# Side-chain substitutions in a minibinder against methylthioribulose-1-phosphate dehydratase

A surface that mixes leucines, charged side chains and exposed backbone poses a problem of compensation: a binder must cover the nonpolar groups while replacing the water it strips from the polar ones. The site considered here, on methylthioribulose-1-phosphate dehydratase from Yersinia pseudotuberculosis serotype IB, was such a surface.

Target sequence: MTENRQLGALLAACHWIGEKGWCPATGGNMSLRLDLAHCLITESGKDKGSLAAEDFLLVETANNHVPSGRTPSAETGLHTLLYRLYPEIQAVLHTHSVNATVLSRVERSNALVLQGYEMQKSLSGQRSHLDAVVIPIFDNDQDIPVLAQRVAAYADNRPLQYGFLVRGHGLYCWGNSVVEARRHLEGLEFLFQCELQRRLFDVNSNVDVKPNVDVNPNVEAK

Starting minibinder, 65 residues: MIERFEDLLSAKAYNNLRIVKYLADSEEEVEELVEALDEADPEDRDEVVRERLLAIAERRARRRR

Structure prediction before any mutation:
Amino acid sequence: MTENRQLGALLAACHWIGEKGWCPATGGNMSLRLDLAHCLITESGKDKGSLAAEDFLLVETANNHVPSGRTPSAETGLHTLLYRLYPEIQAVLHTHSVNATVLSRVERSNALVLQGYEMQKSLSGQRSHLDAVVIPIFDNDQDIPVLAQRVAAYADNRPLQYGFLVRGHGLYCWGNSVVEARRHLEGLEFLFQCELQRRLFDVNSNVDVKPNVDVNPNVEAK
Amino acid sequence: MIERFEDLLSAKAYNNLRIVKYLADSEEEVEELVEALDEADPEDRDEVVRERLLAIAERRARRRR
């Protein structure tokens, strides 16, 4: 029998996430690995602030199968992909916080690079504010298999470490325990808020136009 | 063991029973629930499963402290 103290911890984390307002309008979904072939995922349309154990569905990670008559979250395939890619992952948290959503749009490149913040050390393996934390940003897609394929293709060449953003949509993050996943979520949300506020302050102070963008009409006319 | 209940429970309750199988402390705990389901009136079975799942979740939440 699997020792599964993690479901209680996941429920507490979901309630905490709901209290933070990071899953508004029933958005977002959370999952827990049970074994290499099975996970629990939140049922579609459930409020994360008041979840009970009965609001989770048992899902087969290979094929996303659930018992007849039940509908898991539409985004189940991103959770099961992560569980297949990384056997050590025990919990995956998908949220729609304002900070993650906005930052995923403000950052025009395909990666957010965080550096210079002490709270980077909340992420497992980060030892210094001088480390670079790289959070990939994938374009959103309502076709979840297509989105999952983009994530999988990225992971073939580069490790996914803490999380990724979906542009205009939200965050996926995880851990090798519910406690670690929750710490990563809290740390990443702090860092996102810092980065957004820093960018807003820079704009208000300097009317900052990024260097190396050839938007000068005289230059563009060449 | 529990597969015979797939047609005897609602889809929600059967999902809950599958989860209990994974989360129970022992096979004996599952066997006790199966006996309770056999003894229960058919209209009460869904709630018997639900109560056991919630009790397991409450037990594990207390252990986390």

All structures and outcomes were computed, and none was measured experimentally. Each mutant carried substitutions in the binder and was compared with the baseline, the best design up to that point.

## 1. Ala11→Thr and Arg60→Ser

Against the starting design, Ala11→Thr with Arg60→Ser likely won on predicted binding and became the baseline. The start had no reliable placement on the target. Now Thr11, in helix 2, lay against target Ser68 and Arg70, while Ser60, in helix 4, hydrogen-bonded to the target backbone from Arg5 to Gly8. A small hydroxyl group may have suited that backbone better than arginine, but neither substitution was isolated.

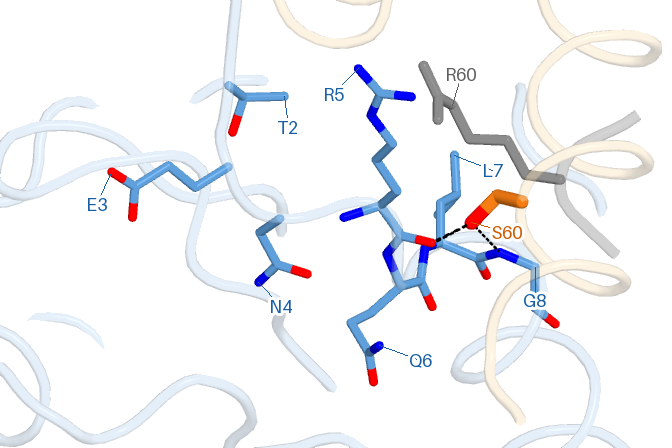
Arg60→Ser beside target residues Thr2 to Gly8, with the old side chain gray, the new one orange and the target's residues blue. In every panel, a dashed line is a polar contact in that particular model; only those that persist from model to model count as bonds in the text.

## 2. Leu23→Glu

The Leu23→Glu substitution severely compromised predicted affinity and was discarded. Leu23, in helix 2, had rested against target Leu7, whereas the mutant could not be placed with confidence. In this background, exchanging a nonpolar contact for a charge apparently brought no adequate compensation.

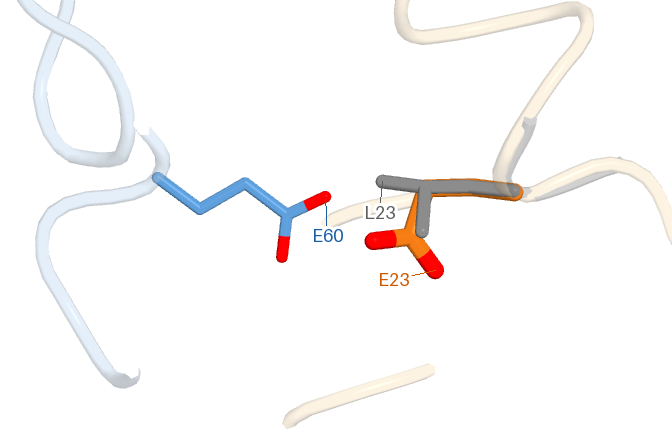
Leu23→Glu with target Glu60, the old binder superimposed on the new pose.

## 3. Asp25→Gly

Binding was modelled for Asp25→Gly, which neither helped nor hurt appreciably and was not kept. This loop aspartate had lacked a stable partner, and glycine only grazed target Met1, suggesting that the side chain contributed little.

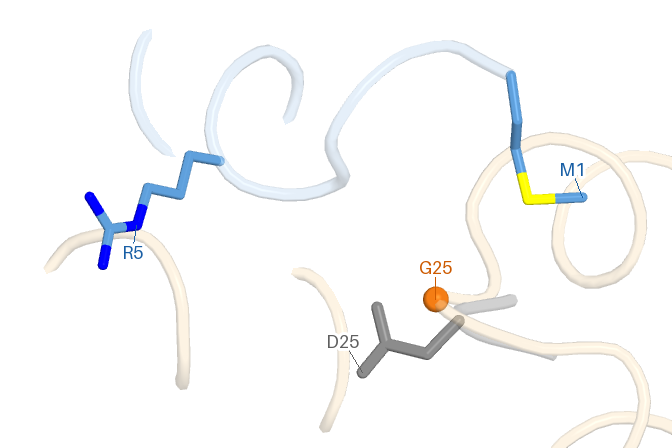
Asp25→Gly with target Met1 and Arg5.

## 4. Asn15→Asp, Asn16→Ala and Asp25→Glu

In silico, affinity with Asn15→Asp, Asn16→Ala and Asp25→Glu was on par with the baseline, which stood. In helix 2, position 15 exchanged hydrogen bonds to the backbone of target Phe56 and Leu58 for a salt bridge with target Arg70. Ala16 gave up contact with target Glu54, and Glu25 reached target Met1. Gains and losses may have cancelled.

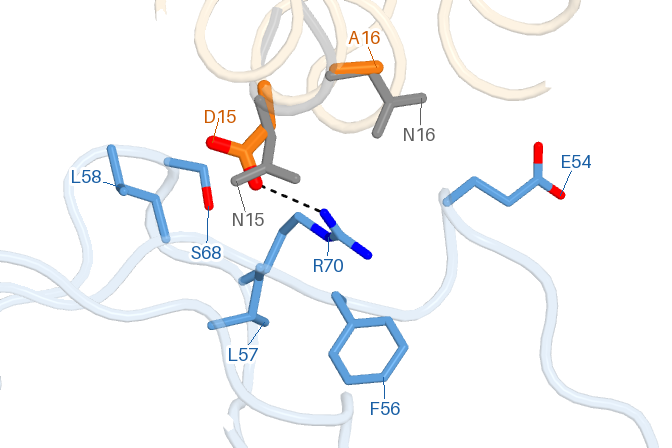
Asn15→Asp and Asn16→Ala with target Glu54, Phe56, Leu58 and Arg70.

## 5. Leu23→Glu and Ser60→Gln

Leu23→Glu with Ser60→Gln appeared highly detrimental to predicted binding, and the pair was dropped. The old side chains had both engaged the target's N-terminal segment, and without them no credible complex emerged. Glu23 alone had been damaging in this baseline, so the effect of Gln60 could not be read.

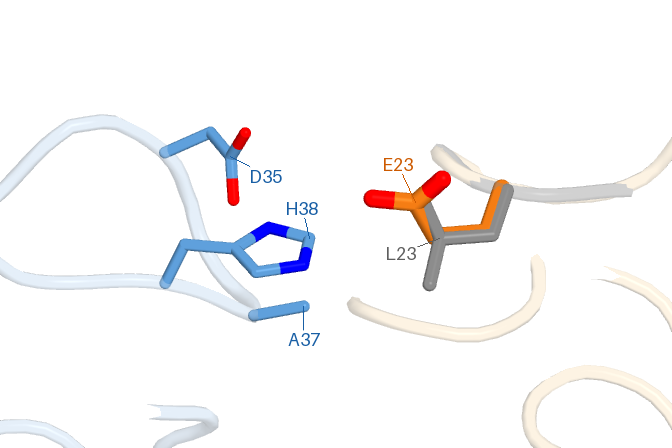
Leu23→Glu with target Asp35, Ala37 and His38, the old binder superimposed on the new pose.

## 6. Asn15→Gln, Leu23→Met and Arg63→Glu

Against the baseline, Asn15→Gln, Leu23→Met and Arg63→Glu together likely lost on predicted binding and were rejected. Glu63 might have relieved repulsion between binder Arg63 and target Arg5, yet the binding mode became uncertain. The longer amide at 15 may have disturbed hydrogen bonding to the target backbone, or methionine the contact with target Leu7.

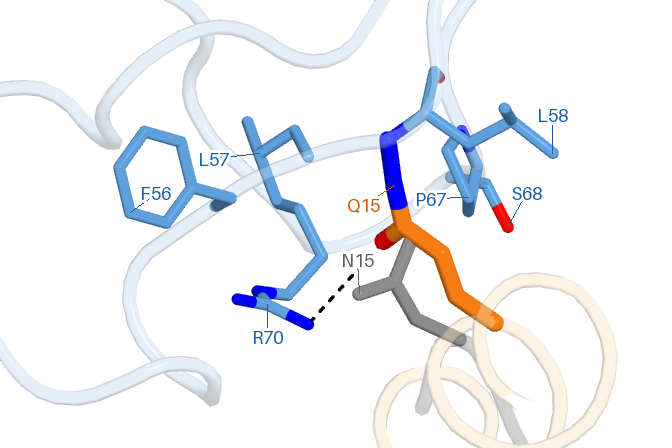
Asn15→Gln with target Phe56, Leu57, Leu58 and Arg70.

## 7. Asn15→Asp

The Asn15→Asp substitution, now alone, boosted predicted affinity and was carried forward. Aspartate kept the hydrogen bond to the backbone of target Leu58, lost that to target Phe56, and formed a salt bridge with target Arg70. Adding a complementary charge without extra bulk probably explained the gain, which came although binder Ser60 lost much of its hydrogen bonding.

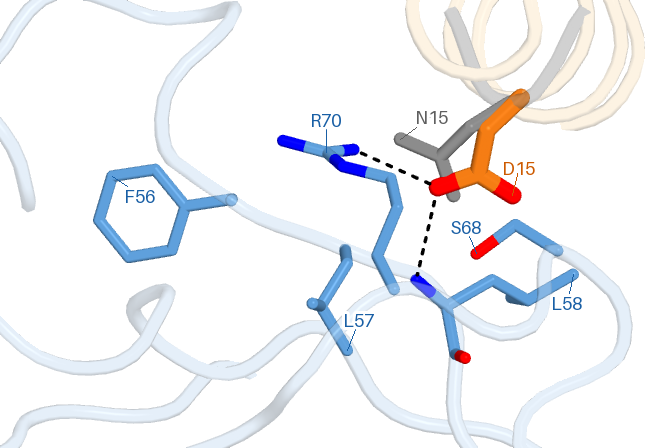
Asn15→Asp with target Phe56, Leu58, Ser68 and Arg70.

## 8. Ile2→Leu, Tyr22→Phe and Ala57→Val

Binding was computed for Ile2→Leu, Tyr22→Phe and Ala57→Val, which made little difference and were not retained. Phe22 lost the hydrogen bond to target His38 but still lay against target Leu34, His38 and Leu58, so the hydroxyl seemed dispensable. Position 57 stayed against target Leu7, and position 2 remained outside the interface.

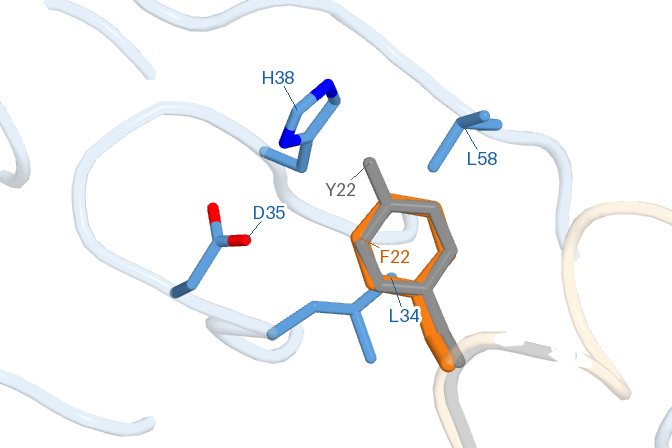
Tyr22→Phe with target Leu34, Asp35, His38 and Leu58.

## 9. Asn16→Lys, Arg18→Tyr and Arg59→Tyr

In silico, affinity with Asn16→Lys, Arg18→Tyr and Arg59→Tyr declined steeply, leaving the baseline unchanged. Asn16 had contacted target Glu54, Arg18 had lain along target Leu58 and Pro67, and Arg59 had brushed target Asn4. A rigid ring may have fitted poorly where flexible Arg18 had been, but no dependable complex was available to identify the cause.

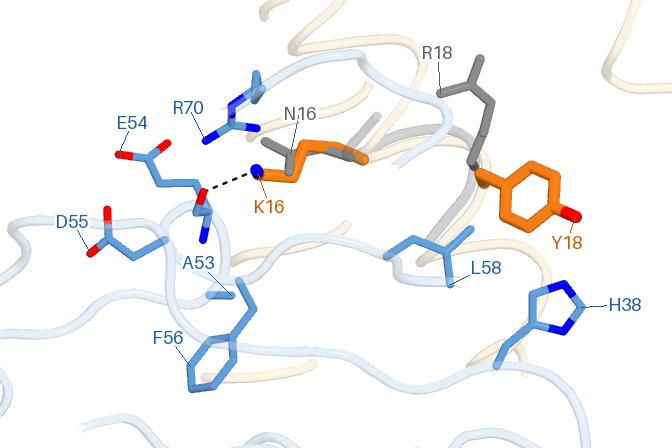
Asn16→Lys and Arg18→Tyr with target His38, Glu54, Leu58 and Arg70.

## 10. Ile2→Leu and Ala61→Glu

Ile2→Leu with Ala61→Glu appeared inconsequential for predicted binding and was set aside. Leu2 again found no partner. Glu61 gained contact with target Gly8, perhaps offset by losses elsewhere, including the salt bridge between binder Lys12 and target Glu54.

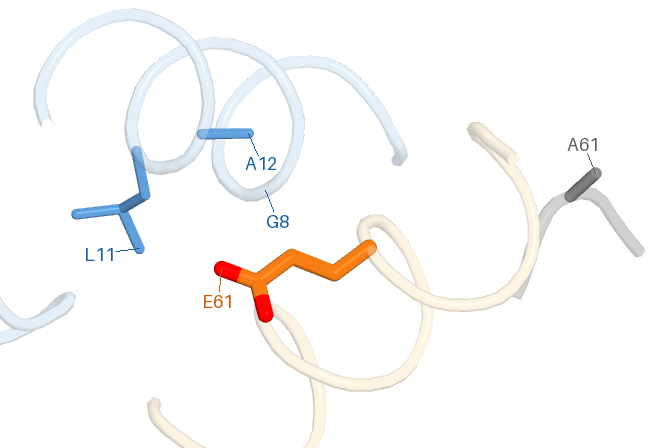
Ala61→Glu with target Gly8, Leu11 and Ala12, the old binder superimposed on the new pose.

## 11. Arg50→Tyr

Against the baseline, Arg50→Tyr likely lost heavily on predicted binding, so arginine stayed. From helix 4, Arg50 had formed a salt bridge with target Glu54, and the mutant had no convincing docked position. The interface presumably depended on the charge or flexible reach of arginine, neither of which tyrosine offers.

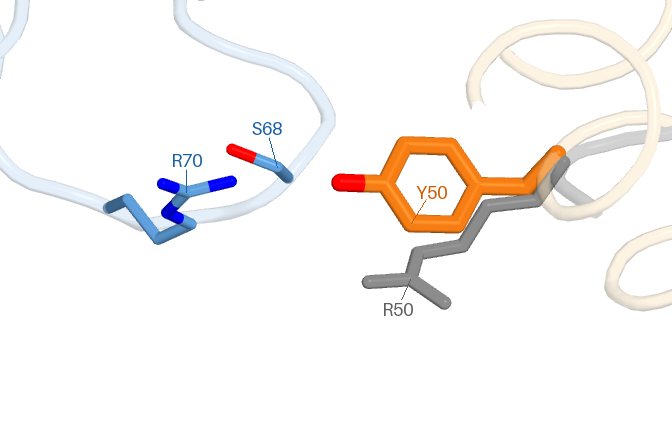
Arg50→Tyr with target Ser68 and Arg70, the old binder superimposed on the new pose.

## 12. Asp15→Asn, Leu54→Asp and Arg64→Ala

The Asp15→Asn, Leu54→Asp and Arg64→Ala substitutions boosted predicted affinity and formed the new baseline. Asn15 surrendered the salt bridge but regained the backbone of target Phe56. Position 54 lost a marginal contact with target Ala53, while Ala64 met target Ala9 where arginine had had no lasting partner. Because aspartate had earlier outperformed asparagine at 15, the benefit plausibly came from helix 4, although neither substitution there was tested alone.

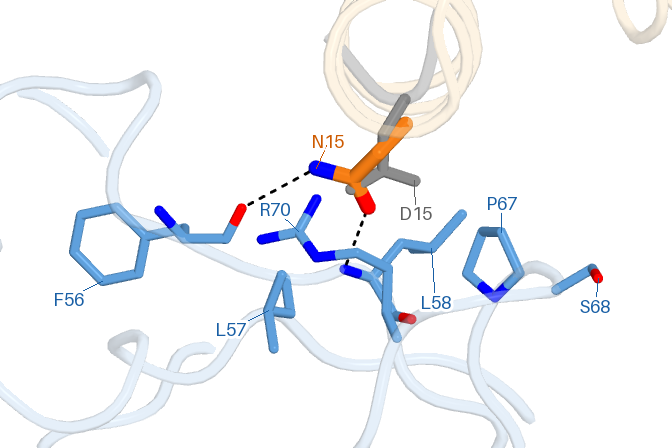
Asp15→Asn with target Phe56, Leu58, Pro67 and Arg70.

## 13. Asn15→Trp, Ile19→Asn and Arg63→Tyr

Binding was modelled for Asn15→Trp, Ile19→Asn and Arg63→Tyr, which hurt it greatly and were discarded. No trustworthy arrangement remained. Tryptophan may have crowded the target backbone that Asn15 had bonded, and polar Asn19 was probably a poor replacement for isoleucine against target Leu40. Replacing Arg63, which had touched target Arg5, could also have contributed.

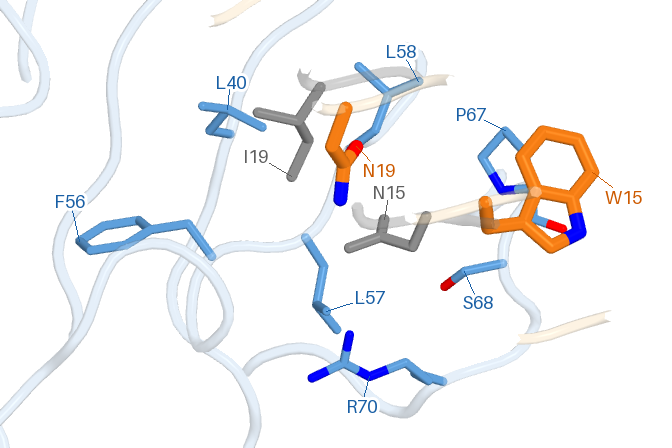
Asn15→Trp and Ile19→Asn with target Leu40, Phe56, Leu58 and Pro67.

## 14. Asn15→Arg

In silico, the affinity of the Asn15→Arg mutant fell far below the baseline, which was retained. Asparagine had bonded to the backbone of target Phe56 and Leu58, whereas arginine left the binder's position unresolved. A long cation near target Arg70 was probably unsuitable in both size and charge.

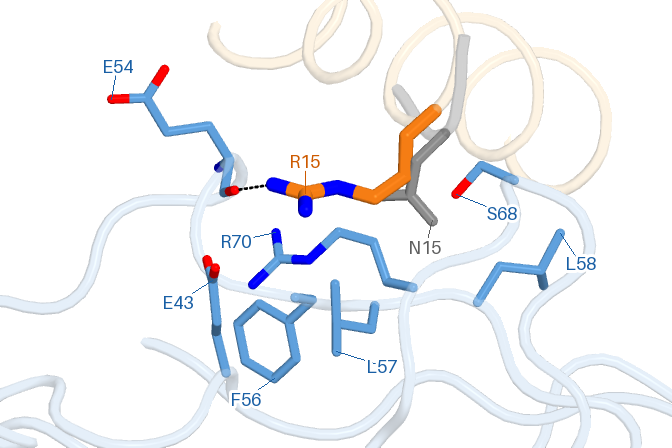
Asn15→Arg with target Phe56, Leu58, Ser68 and Arg70.

## 15. Thr11→Ala, Asn15→Asp and Ser60→Gln

Thr11→Ala, Asn15→Asp and Ser60→Gln together appeared beneficial to predicted binding, and all were adopted. Ala11 lost threonine's contact with target Arg70, while Asp15 restored the salt bridge to it. Gln60 bonded to the target backbone at Arg5, Leu7 and Gly8, where serine had used Asn4, Arg5 and Gly8. Its earlier solo result made Asp15 a likely contributor, though the shares could not be separated here.

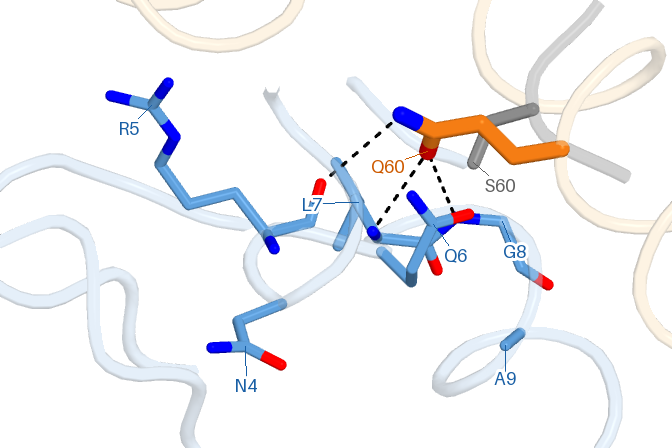
Ser60→Gln with target residues Asn4 to Ala9.

## 16. Asn16→Leu, Tyr22→Leu and Ile56→Leu

Against the baseline, Asn16→Leu, Tyr22→Leu and Ile56→Leu likely tied on predicted binding and were not adopted. Leu22 lacked tyrosine's hydrogen bond to target His38 but covered target Leu34, His38 and Leu58, suggesting that nonpolar bulk mattered more than aromaticity. Leu16 firmed up a faint contact with target Glu54, and position 56 remained unengaged.

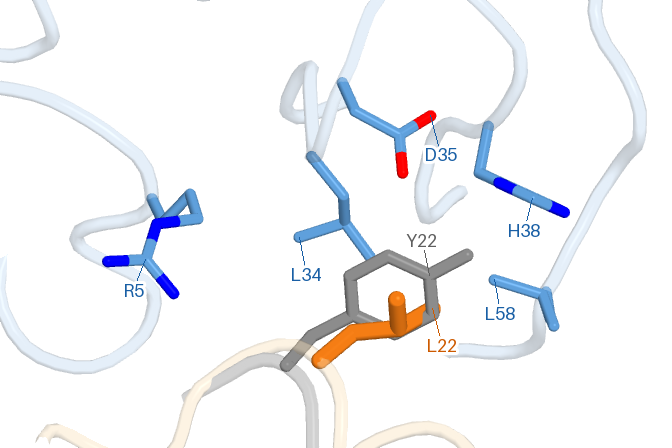
Tyr22→Leu with target Arg5, Leu34, His38 and Leu58.

## 17. Leu23→Glu

The Leu23→Glu substitution slightly boosted predicted affinity in this baseline and was kept. Glutamate preserved leucine's contacts with target Arg5 and Leu7 and added hydrogen bonds to the target backbone from Arg5 to Leu7. Amide groups at the start of a helix often welcome a carboxylate, which may have repaid the cost of desolvation.

The same substitution had been severely unfavorable before, even alongside Gln60. Relative to that double mutant, the binder now carried Ala11, Asp15, Asp54 and Ala64, some combination of which presumably allowed glutamate to be accommodated.

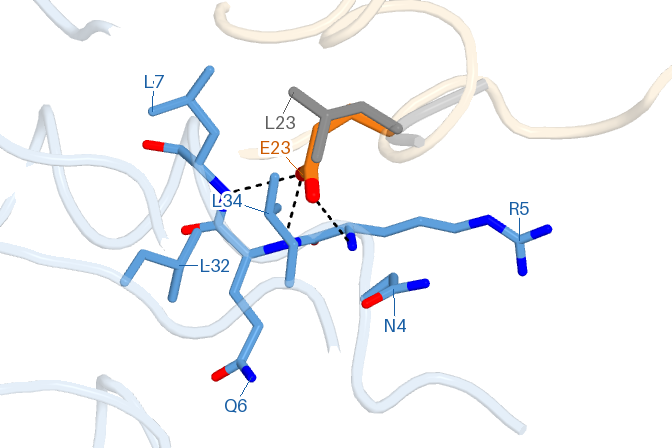
Leu23→Glu with target Arg5, Gln6, Leu7 and Leu34.

## 18. Arg18→Met

Binding was computed for Arg18→Met, which neither helped nor hurt noticeably, and arginine was retained. Methionine only skimmed target Leu58, whereas arginine had lain against target Leu58 and Pro67. Neither that fuller contact nor the charge seemed essential.

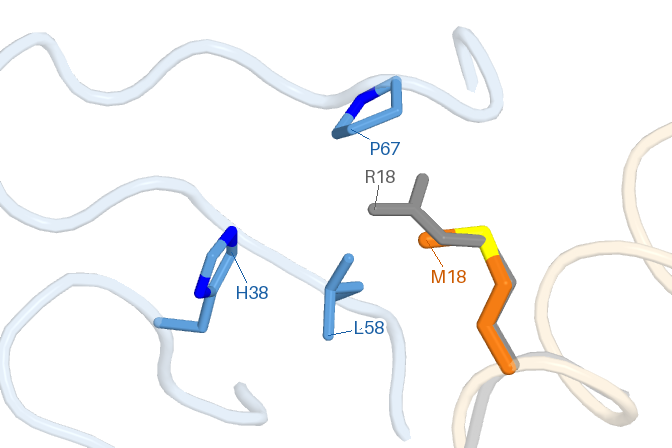
Arg18→Met with target His38, Leu58 and Pro67.

## The resulting design and the preferences of the site

The best design was mutant 17, whose predicted binding far exceeded that of the start and whose interface was confidently modelled. Its net substitutions were Asn15→Asp, Leu23→Glu, Leu54→Asp, Arg60→Gln and Arg64→Ala.

Final sequence: MIERFEDLLSAKAYDNLRIVKYEADSEEEVEELVEALDEADPEDRDEVVRERLDAIAERQARRAR

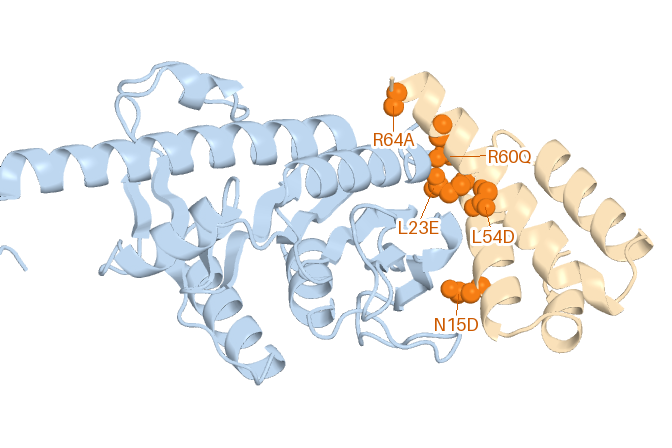
The final complex, with the target pale blue, the binder pale orange and side chains that differ from the start as orange spheres.

The predictions favored an interface carried by binder helices 2 and 4. In helix 2, position 15 called for a short hydrogen-bond acceptor facing the backbone of target Leu58, preferably aspartate, which also paired with target Arg70. Ile19 supplied nonpolar contact with target Leu40, and position 22 accepted tyrosine, phenylalanine or leucine against target Leu34. In helix 4, the favored designs had Arg50 facing target Glu54, a neutral polar serine or glutamine at 60 for the backbone around target Gly8, and a small Ala64 against target Ala9. Binder positions 2 and 25 tolerated the changes tried, as did position 18 with methionine.

The predictions disfavored arginine at 15 and tyrosine at 50. Combined substitutions also cast doubt on glutamine or tryptophan at 15, tyrosine at 18 and asparagine at 19. At position 23, leucine served across backgrounds, whereas glutamate offered a slight advantage only in the design where it reached the target's N-terminal backbone, and was very costly in the others.